The ParE-like toxin domain-containing protein, a bacterial target, poses a problem of mixed chemistry. Its site sets tryptophan and tyrosine rings among arginines and lysines, spread over helices and short stretches of strand. A partner has to cover the rings without stranding the charges away from water.

The target sequence is: MKSRGVSGFWKCYWALPNNVRDAARAAYKKFRQNPAHPSLQLERLRSDPRFWSVRVTRDYRAVAQRFEGDVWIWIWIGSHKDFDREFPV

The binder is a nanobody, and its starting sequence is: QLQLVESGGGLVQAGGSMRLSCAASGSIIDDPSGWHRQAPGKQRELVAAIWDGATKYDDSVKGRFTISRDNTKNTVYLQMNSLKVEDTAVYYCARFLFNETGEDYWGQGTQVTVSS

Computed backbone of the complex, before any changes:
Amino acid sequence: MKSRGVSGFWKCYWALPNNVRDAARAAYKKFRQNPAHPSLQLERLRSDPRFWSVRVTRDYRAVAQRFEGDVWIWIWIGSHKDFDREFPV
Amino acid sequence: QLQLVESGGGLVQAGGSMRLSCAASGSIIDDPSGWHRQAPGKQRELVAAIWDGATKYDDSVKGRFTISRDNTKNTVYLQMNSLKVEDTAVYYCARFLFNETGEDYWGQGTQVTVSS
Repeated sequence: MKSRGVSGFWKCYWALPNNVRDAARAAYKKFRQNPAHPSLQLERLRSDPRFWSVRVTRDYRAVAQRFEGDVWIWIWIGSHKDFDREFPV
Repeated sequence: QLQLVESGGGLVQAGGSMRLSCAASGSIIDDPSGWHRQAPGKQRELVAAIWDGATKYDDSVKGRFTISRDNTKNTVYLQMNSLKVEDTAVYYCARFLFNETGEDYWGQGTQVTVSS
């Protein structure tokens, strides 16, 4: 598995509260070990099936595009409210 | 197998300046890098981060500290100006998130002590 964050992802990441950044690190550790871990709730976006969302906390999610060769390009992280606005069904 | 080594810490008088360096054993071009600090009895806190030509600073250091990167030397710097006693801490450099182990990479830390 290879992951990379685009510049927009990192801008969102560094705007998060400290505790949410801690949770994002814990979520990525789980994701790397097992993307299917139940707490991650990995699912395709309905609006664009090239993208996947992952639960960071109850109130926060991250979004990535998956490519061949198990490559993940992380494009966004933020609140669940902002997620519903940015990636509507 | 990425290794991060901090240097440049020490004792400095309040109002003074100091430059920290974080040398990496591998390429740092695409990875976000940052500095954290931990004062005795306190939680580790973000000081500054740099990624892809952008920067973020904690409000307590904004305007006084500058993070920079030299990709030809695989080194990240923290220039600290107008130092205050409250800046006294162990300073850690780090690389974040997207790596082969899922663990953050941290340096050993370098002590910065600001005397009044």

All structures and binding outcomes here come from computation, and none has been measured. Numbering runs sequentially along each chain, and residues belong to the binder unless assigned to the target. Each design is built on the reference, the best design so far, and compared with it.

## Design 1

In the starting binder, Ala49 to Thr with Phe98 to Arg reduces predicted binding. Ala49 in CDR2 rests against target Trp14, while Phe98 in CDR3 lies among target Phe9, Trp10, Tyr28 and Trp74 and the strand from Ser3 to Gly5. The variant cannot be placed reliably, so its contacts are unknown, but putting a charge among those rings is plausibly costly.

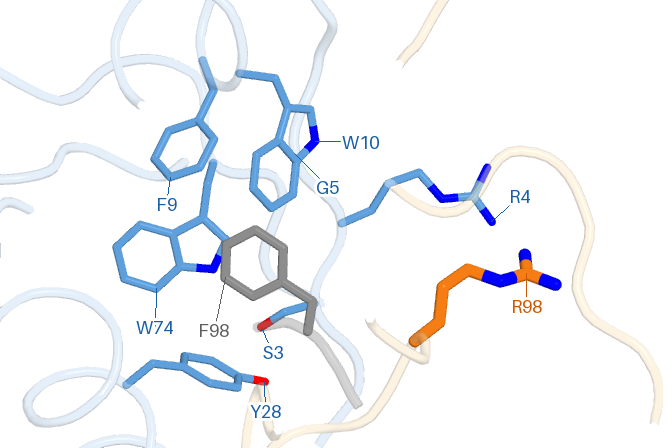
Phe98 to Arg, overlaid on the reference pose, with the old side chain gray, the new one orange and target residues, including Trp10 and Tyr28, blue. Dashes in these pictures mark polar contacts in a single prediction; the text counts only contacts that most of the models share.

## Design 2

Grafting Trp51 to Tyr and Phe98 to Gln onto the reference loosens its modelled grip. Trp51 in CDR2 touches target Ser7, Trp10, Lys11 and Trp14 and hydrogen-bonds to the Ser7 backbone. No dependable complex emerges after the swaps. A polar amide may suit the aromatic surroundings of position 98 poorly.

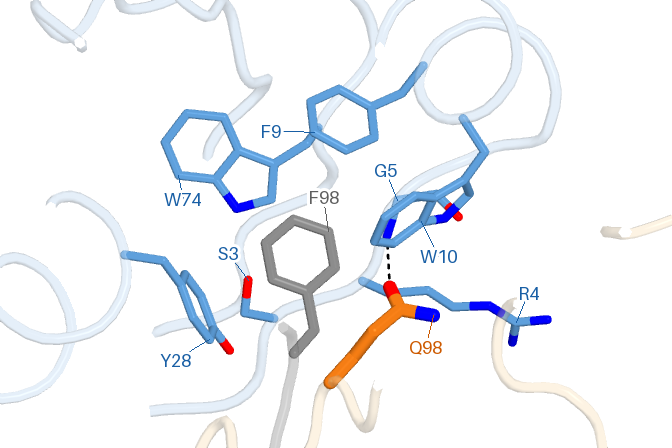
Phe98 to Gln, with target Phe9, Trp10, Tyr28 and Trp74.

## Design 3

Trp51 to Val with Thr101 to Tyr seems to hurt predicted binding. Valine cannot offer the indole's hydrogen bond to target Ser7, and tyrosine adds bulk where threonine only grazed target Arg32. The new arrangement is uncertain, and either swap could be responsible.

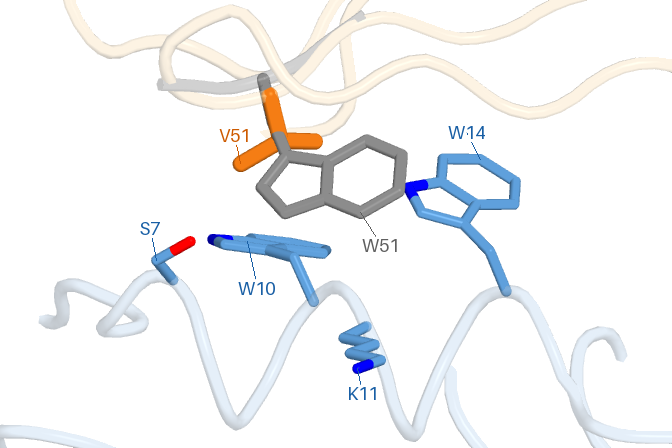
Trp51 to Val, overlaid on the reference pose, with target Ser7, Trp10, Lys11 and Trp14.

## Design 4

In this binder, Phe96 to Leu with Glu100 to Gly reduces computed binding. Phe96 meets target Trp14, and Glu100 makes a backbone hydrogen bond with target Arg32. The variant has no trustworthy placement. Leucine gives up a flat ring, and glycine may make CDR3 too flexible.

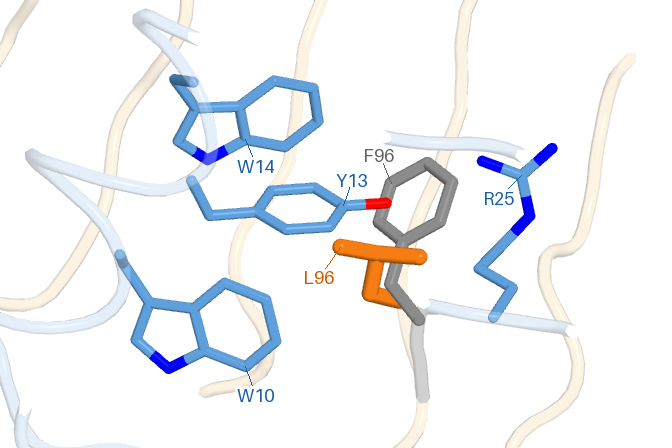
Phe96 to Leu, with target Trp10, Tyr13, Trp14 and Arg25.

## Design 5

Adding Pro32 to Phe, Trp51 to Leu and Asn99 to Asp loosens the predicted grip. Pro32 in CDR1 and Trp51 both lean on target Trp10, while Asn99 has a backbone hydrogen bond with target Arg32. Reshaping the cover over that tryptophan may spoil the fit, though the new contacts are unresolved.

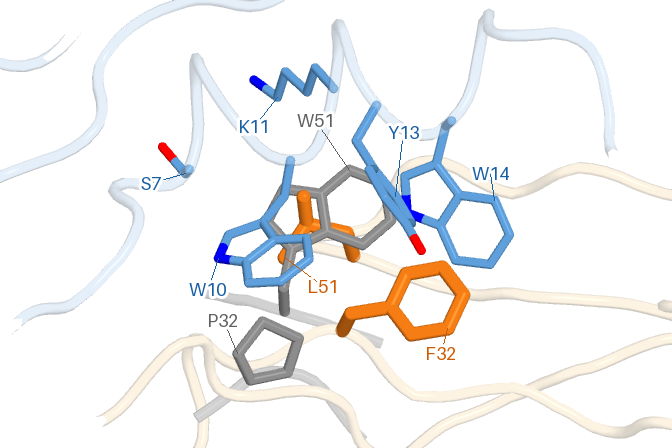
Trp51 to Leu and Pro32 to Phe, with target Ser7, Trp10 and Trp14.

## Design 6

Ser33 to Leu with Asp104 to Glu seems to help predicted binding. Ser33 had no steady partner, whereas leucine brushes target Trp14. Glu104 keeps the packing and salt bridge with target Arg25 and adds a bridge to target Lys29, probably through its longer reach.

Elsewhere, Phe96 moves from target Trp14 to Arg25, Lys56 reaches target Ala15, and Phe98 trades packing against target Ser3 and Arg4 for a backbone hydrogen bond with Ser3. Neither swap can be credited alone, and both enter the new reference.

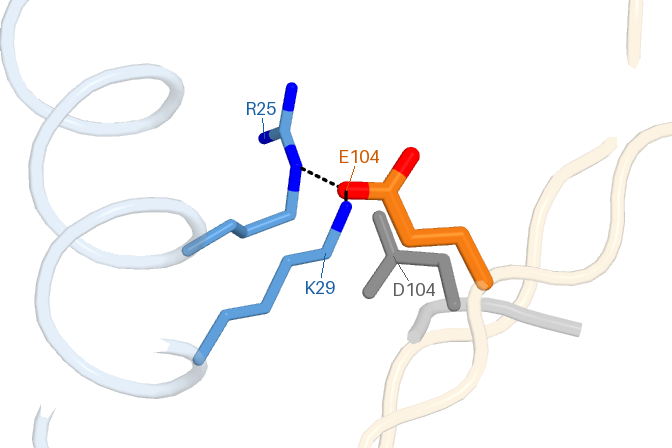
Asp104 to Glu, with target Arg25 and Lys29.

## Design 7

In this binder, Pro32 to Lys with Lys56 to Ile sharply reduces predicted binding. Pro32 lies against target Trp10, and Lys56 along target Trp14 and Ala15. The variant finds no convincing position. A lysine at 32 may be unwelcome on this basic surface, and branched isoleucine may fit the ring less easily than a flexible chain.

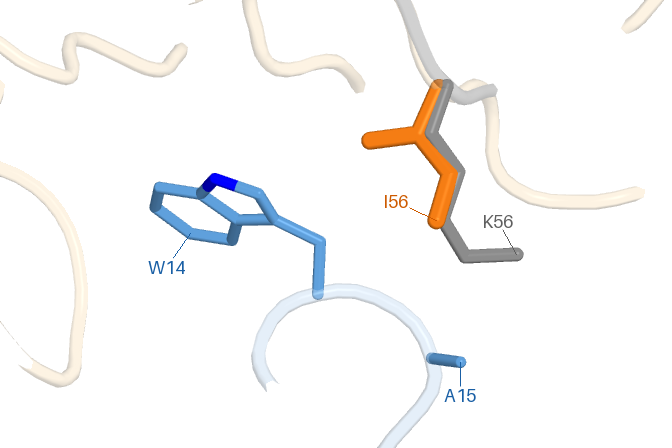
Lys56 to Ile, overlaid on the reference pose, with target Trp14 and Ala15.

## Design 8

Grafting Pro32 to Ala and Lys56 to Tyr onto the reference greatly loosens its modelled grip. The same contacts are at stake, and the geometry is again uncertain. No positive charge is added this time, which suggests that losing proline, lysine or both matters in itself.

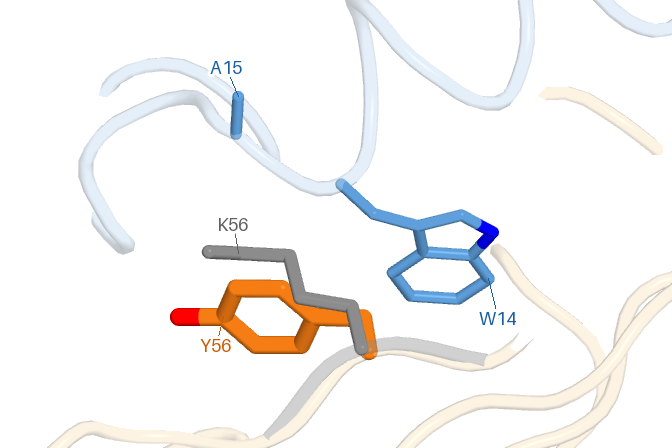
Lys56 to Tyr, overlaid on the reference pose, with target Trp14 and Ala15.

## Design 9

Ala49 to Gly with Phe96 to Ser seems to hurt predicted binding badly. The swaps remove a methyl group from beside target Trp14 and a ring from beside target Arg25. Lost nonpolar contact is a likely cause, although no reliable structure confirms it.

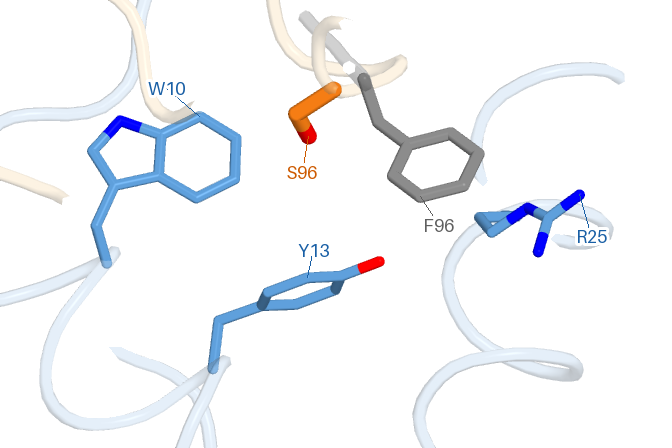
Phe96 to Ser, with target Trp10, Tyr13 and Arg25.

## Design 10

In this binder, Ala49 to Ile with Glu100 to Trp strongly reduces computed binding. In the reference, Ala49 touches target Trp14 and Glu100 touches target Lys2. The variant's placement is doubtful, but both larger side chains could crowd the interface, and an acid is lost near a lysine.

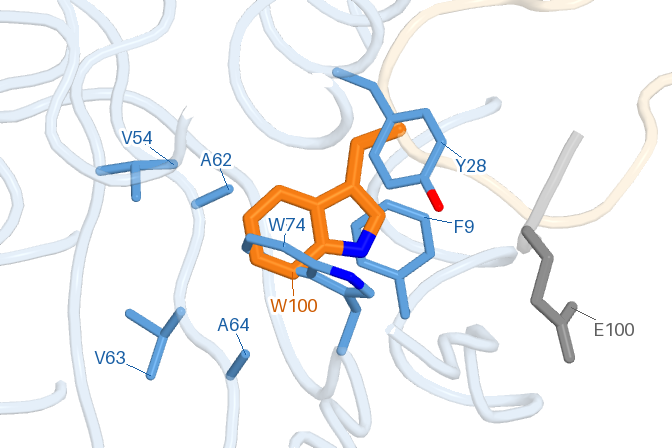
Glu100 to Trp, overlaid on the reference pose, with target Phe9, Tyr28 and Trp74.

## Design 11

Grafting Trp51 to Ala and Phe98 to Met onto the reference greatly improves its predicted grip. The binder shifts on the target. Ala51 gives up target Ser7 and Lys11 but still meets Trp10 and Trp14. Met98 keeps target Trp10 and Tyr28, leaves Phe9, Tyr13, Ala24 and Arg25, and lies against Ser3 and Arg4, with backbone hydrogen bonds to Tyr28 and Arg32.

Asp52 now forms a salt bridge with target Arg4, touches Val6 and bonds to the Ser7 backbone. Some contacts lapse, including that of Leu46 with target Trp14. Removing the indole plausibly lets CDR2 settle closer while flexible methionine adapts, but their shares cannot be separated. This design becomes the reference.

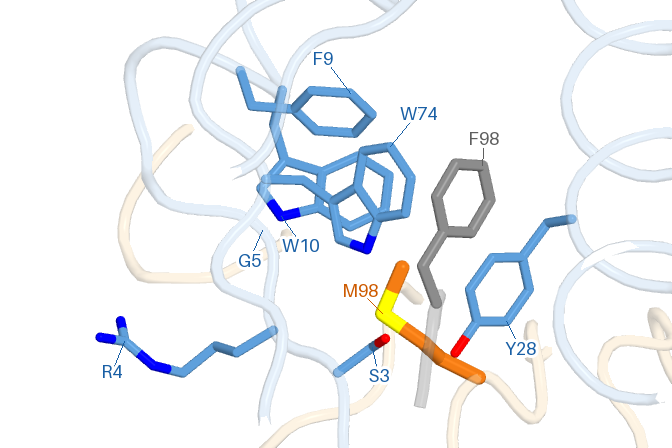
Phe98 to Met, with target Ser3, Arg4, Trp10 and Tyr28.

## Design 12

Together, Thr55 to Met, Glu100 to Gln and Glu104 to Trp seem to help predicted binding. Position 55 still only skims target Trp14, and position 100 keeps its backbone hydrogen bond with target Arg32. Glu104 has little contact with target Arg25 in the shifted pose, whereas tryptophan rests against it. Indoles pair well with arginine, which may explain the gain, though that swap is not isolated. All three pass into the reference.

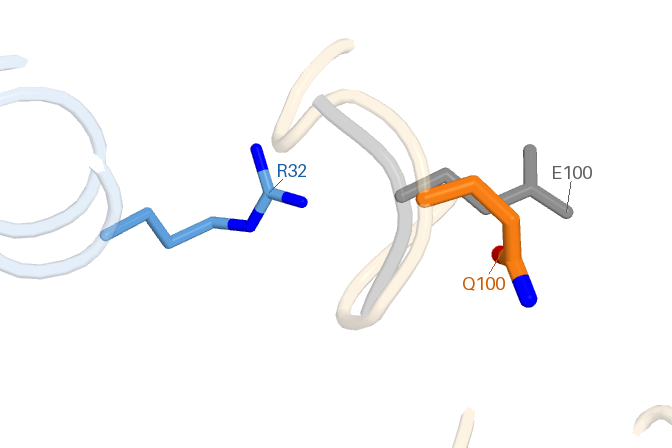
Glu100 to Gln, with target Arg32.

## Design 13

In this binder, Ala51 to Val with Thr101 to Trp severely reduces predicted binding. Ala51 sits against target Trp10 and Trp14, and Thr101 makes a backbone hydrogen bond with target Arg32. The variant yields no credible complex, perhaps because added bulk at either position prevents a close approach.

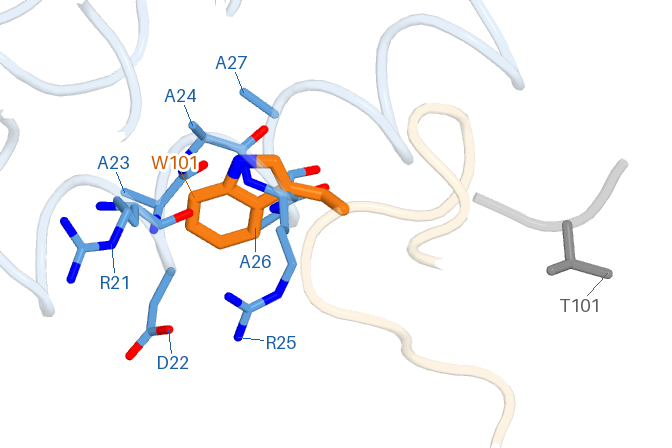
Thr101 to Trp, overlaid on the reference pose, with target Arg21 through Ala27.

## Design 14

Adding Pro32 to Thr, Lys56 to Tyr and Phe96 to Trp greatly loosens the modelled grip. Position 32 moves from target Trp10 to Trp14, Tyr56 stays on target Trp14, and Trp96 adds target Trp10 to Arg25 and Tyr28. Asp30 loses its salt bridge with target Lys2, and Ala54 leaves target Ser7 and Lys11 for Trp10. The new packing may come at the price of displacing CDR1 and CDR2.

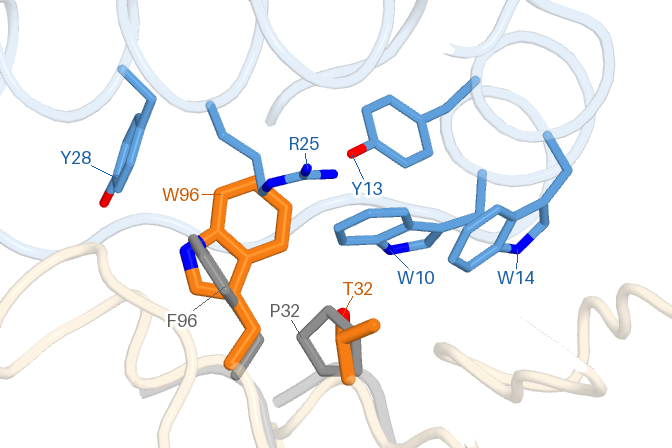
Phe96 to Trp and Pro32 to Thr, with target Trp10, Trp14, Arg25 and Tyr28.

## Design 15

Phe96 to Trp with Met98 to Phe seems to hurt predicted binding. Trp96 keeps target Arg25 but exchanges Tyr28 for Trp10 and Tyr13. Phe98 retains methionine's partners, so its contacts do not explain the decline. Lys56 comes close to target Arg21, and repulsion there may contribute.

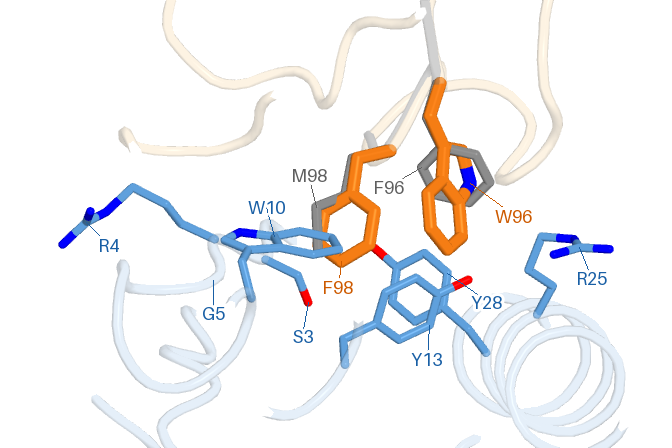
Met98 to Phe and Phe96 to Trp, with target Arg4, Trp10, Tyr13, Arg25 and Tyr28.

## Design 16

In this binder, Asp52 to Phe, Lys56 to Trp and Thr101 to Gln sharply reduce computed binding. Phe52 touches target Arg4 but forfeits the salt bridge and the contacts with Val6 and Ser7. Trp56 stays on target Trp14, Gln101 loses the backbone bond with target Arg32, and Asp30 loses its bridge to target Lys2. Added rings apparently cannot replace these polar links.

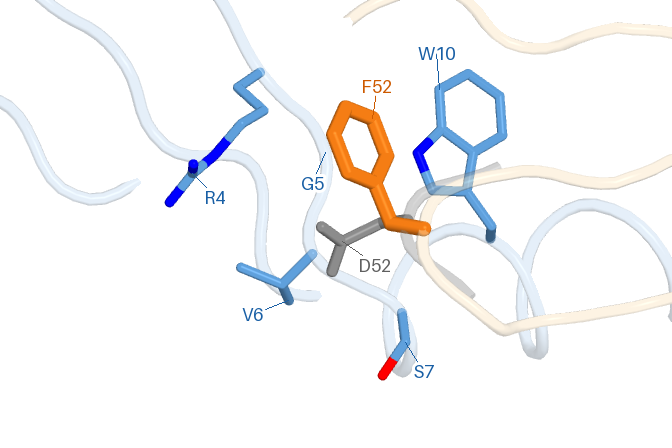
Asp52 to Phe, with target Arg4, Val6 and Ser7.

## What the target asks of a binder

Design 12 is the best overall, with a confidently modelled interface and far better predicted binding than the start. It carries Ser33 to Leu, Trp51 to Ala, Thr55 to Met, Phe98 to Met, Glu100 to Gln and Asp104 to Trp.

Its sequence is: QLQLVESGGGLVQAGGSMRLSCAASGSIIDDPLGWHRQAPGKQRELVAAIADGAMKYDDSVKGRFTISRDNTKNTVYLQMNSLKVEDTAVYYCARFLMNQTGEWYWGQGTQVTVSS

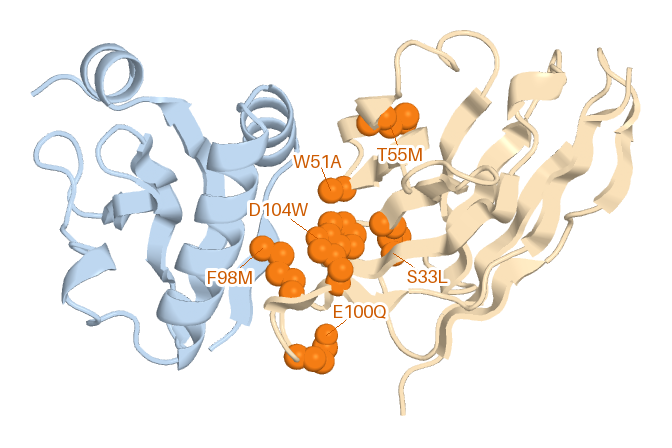
The whole final complex, with the target pale blue, the binder pale orange and side chains that differ from the start as orange spheres.

Because every design combines swaps, preferences at single positions remain inferences. Over target Trp10 and Trp14, the predictions favor a compact surface of Pro32, Ala49, Ala51 and Ala54, bordered by the long chain of Lys56. In CDR3 they favor Phe96 against target Arg25 and Tyr28, flexible nonpolar Met98 against target Trp10 and Tyr28, and aromatic Trp104 on target Arg25.

Acids answer the surrounding charges: Asp30, Asp52 and Glu103 pair with target Lys2, Arg4 and Lys29 respectively, while positions 100 and 101 hold target Arg32 through backbone hydrogen bonds. The predictions disfavor designs that put polar side chains at 98, enlarge alanine at 49 or 51, add bulk at 101, or replace Pro32, Asp52, Lys56 or Phe96. Overall, they favor close fit and paired charges over sheer aromatic size.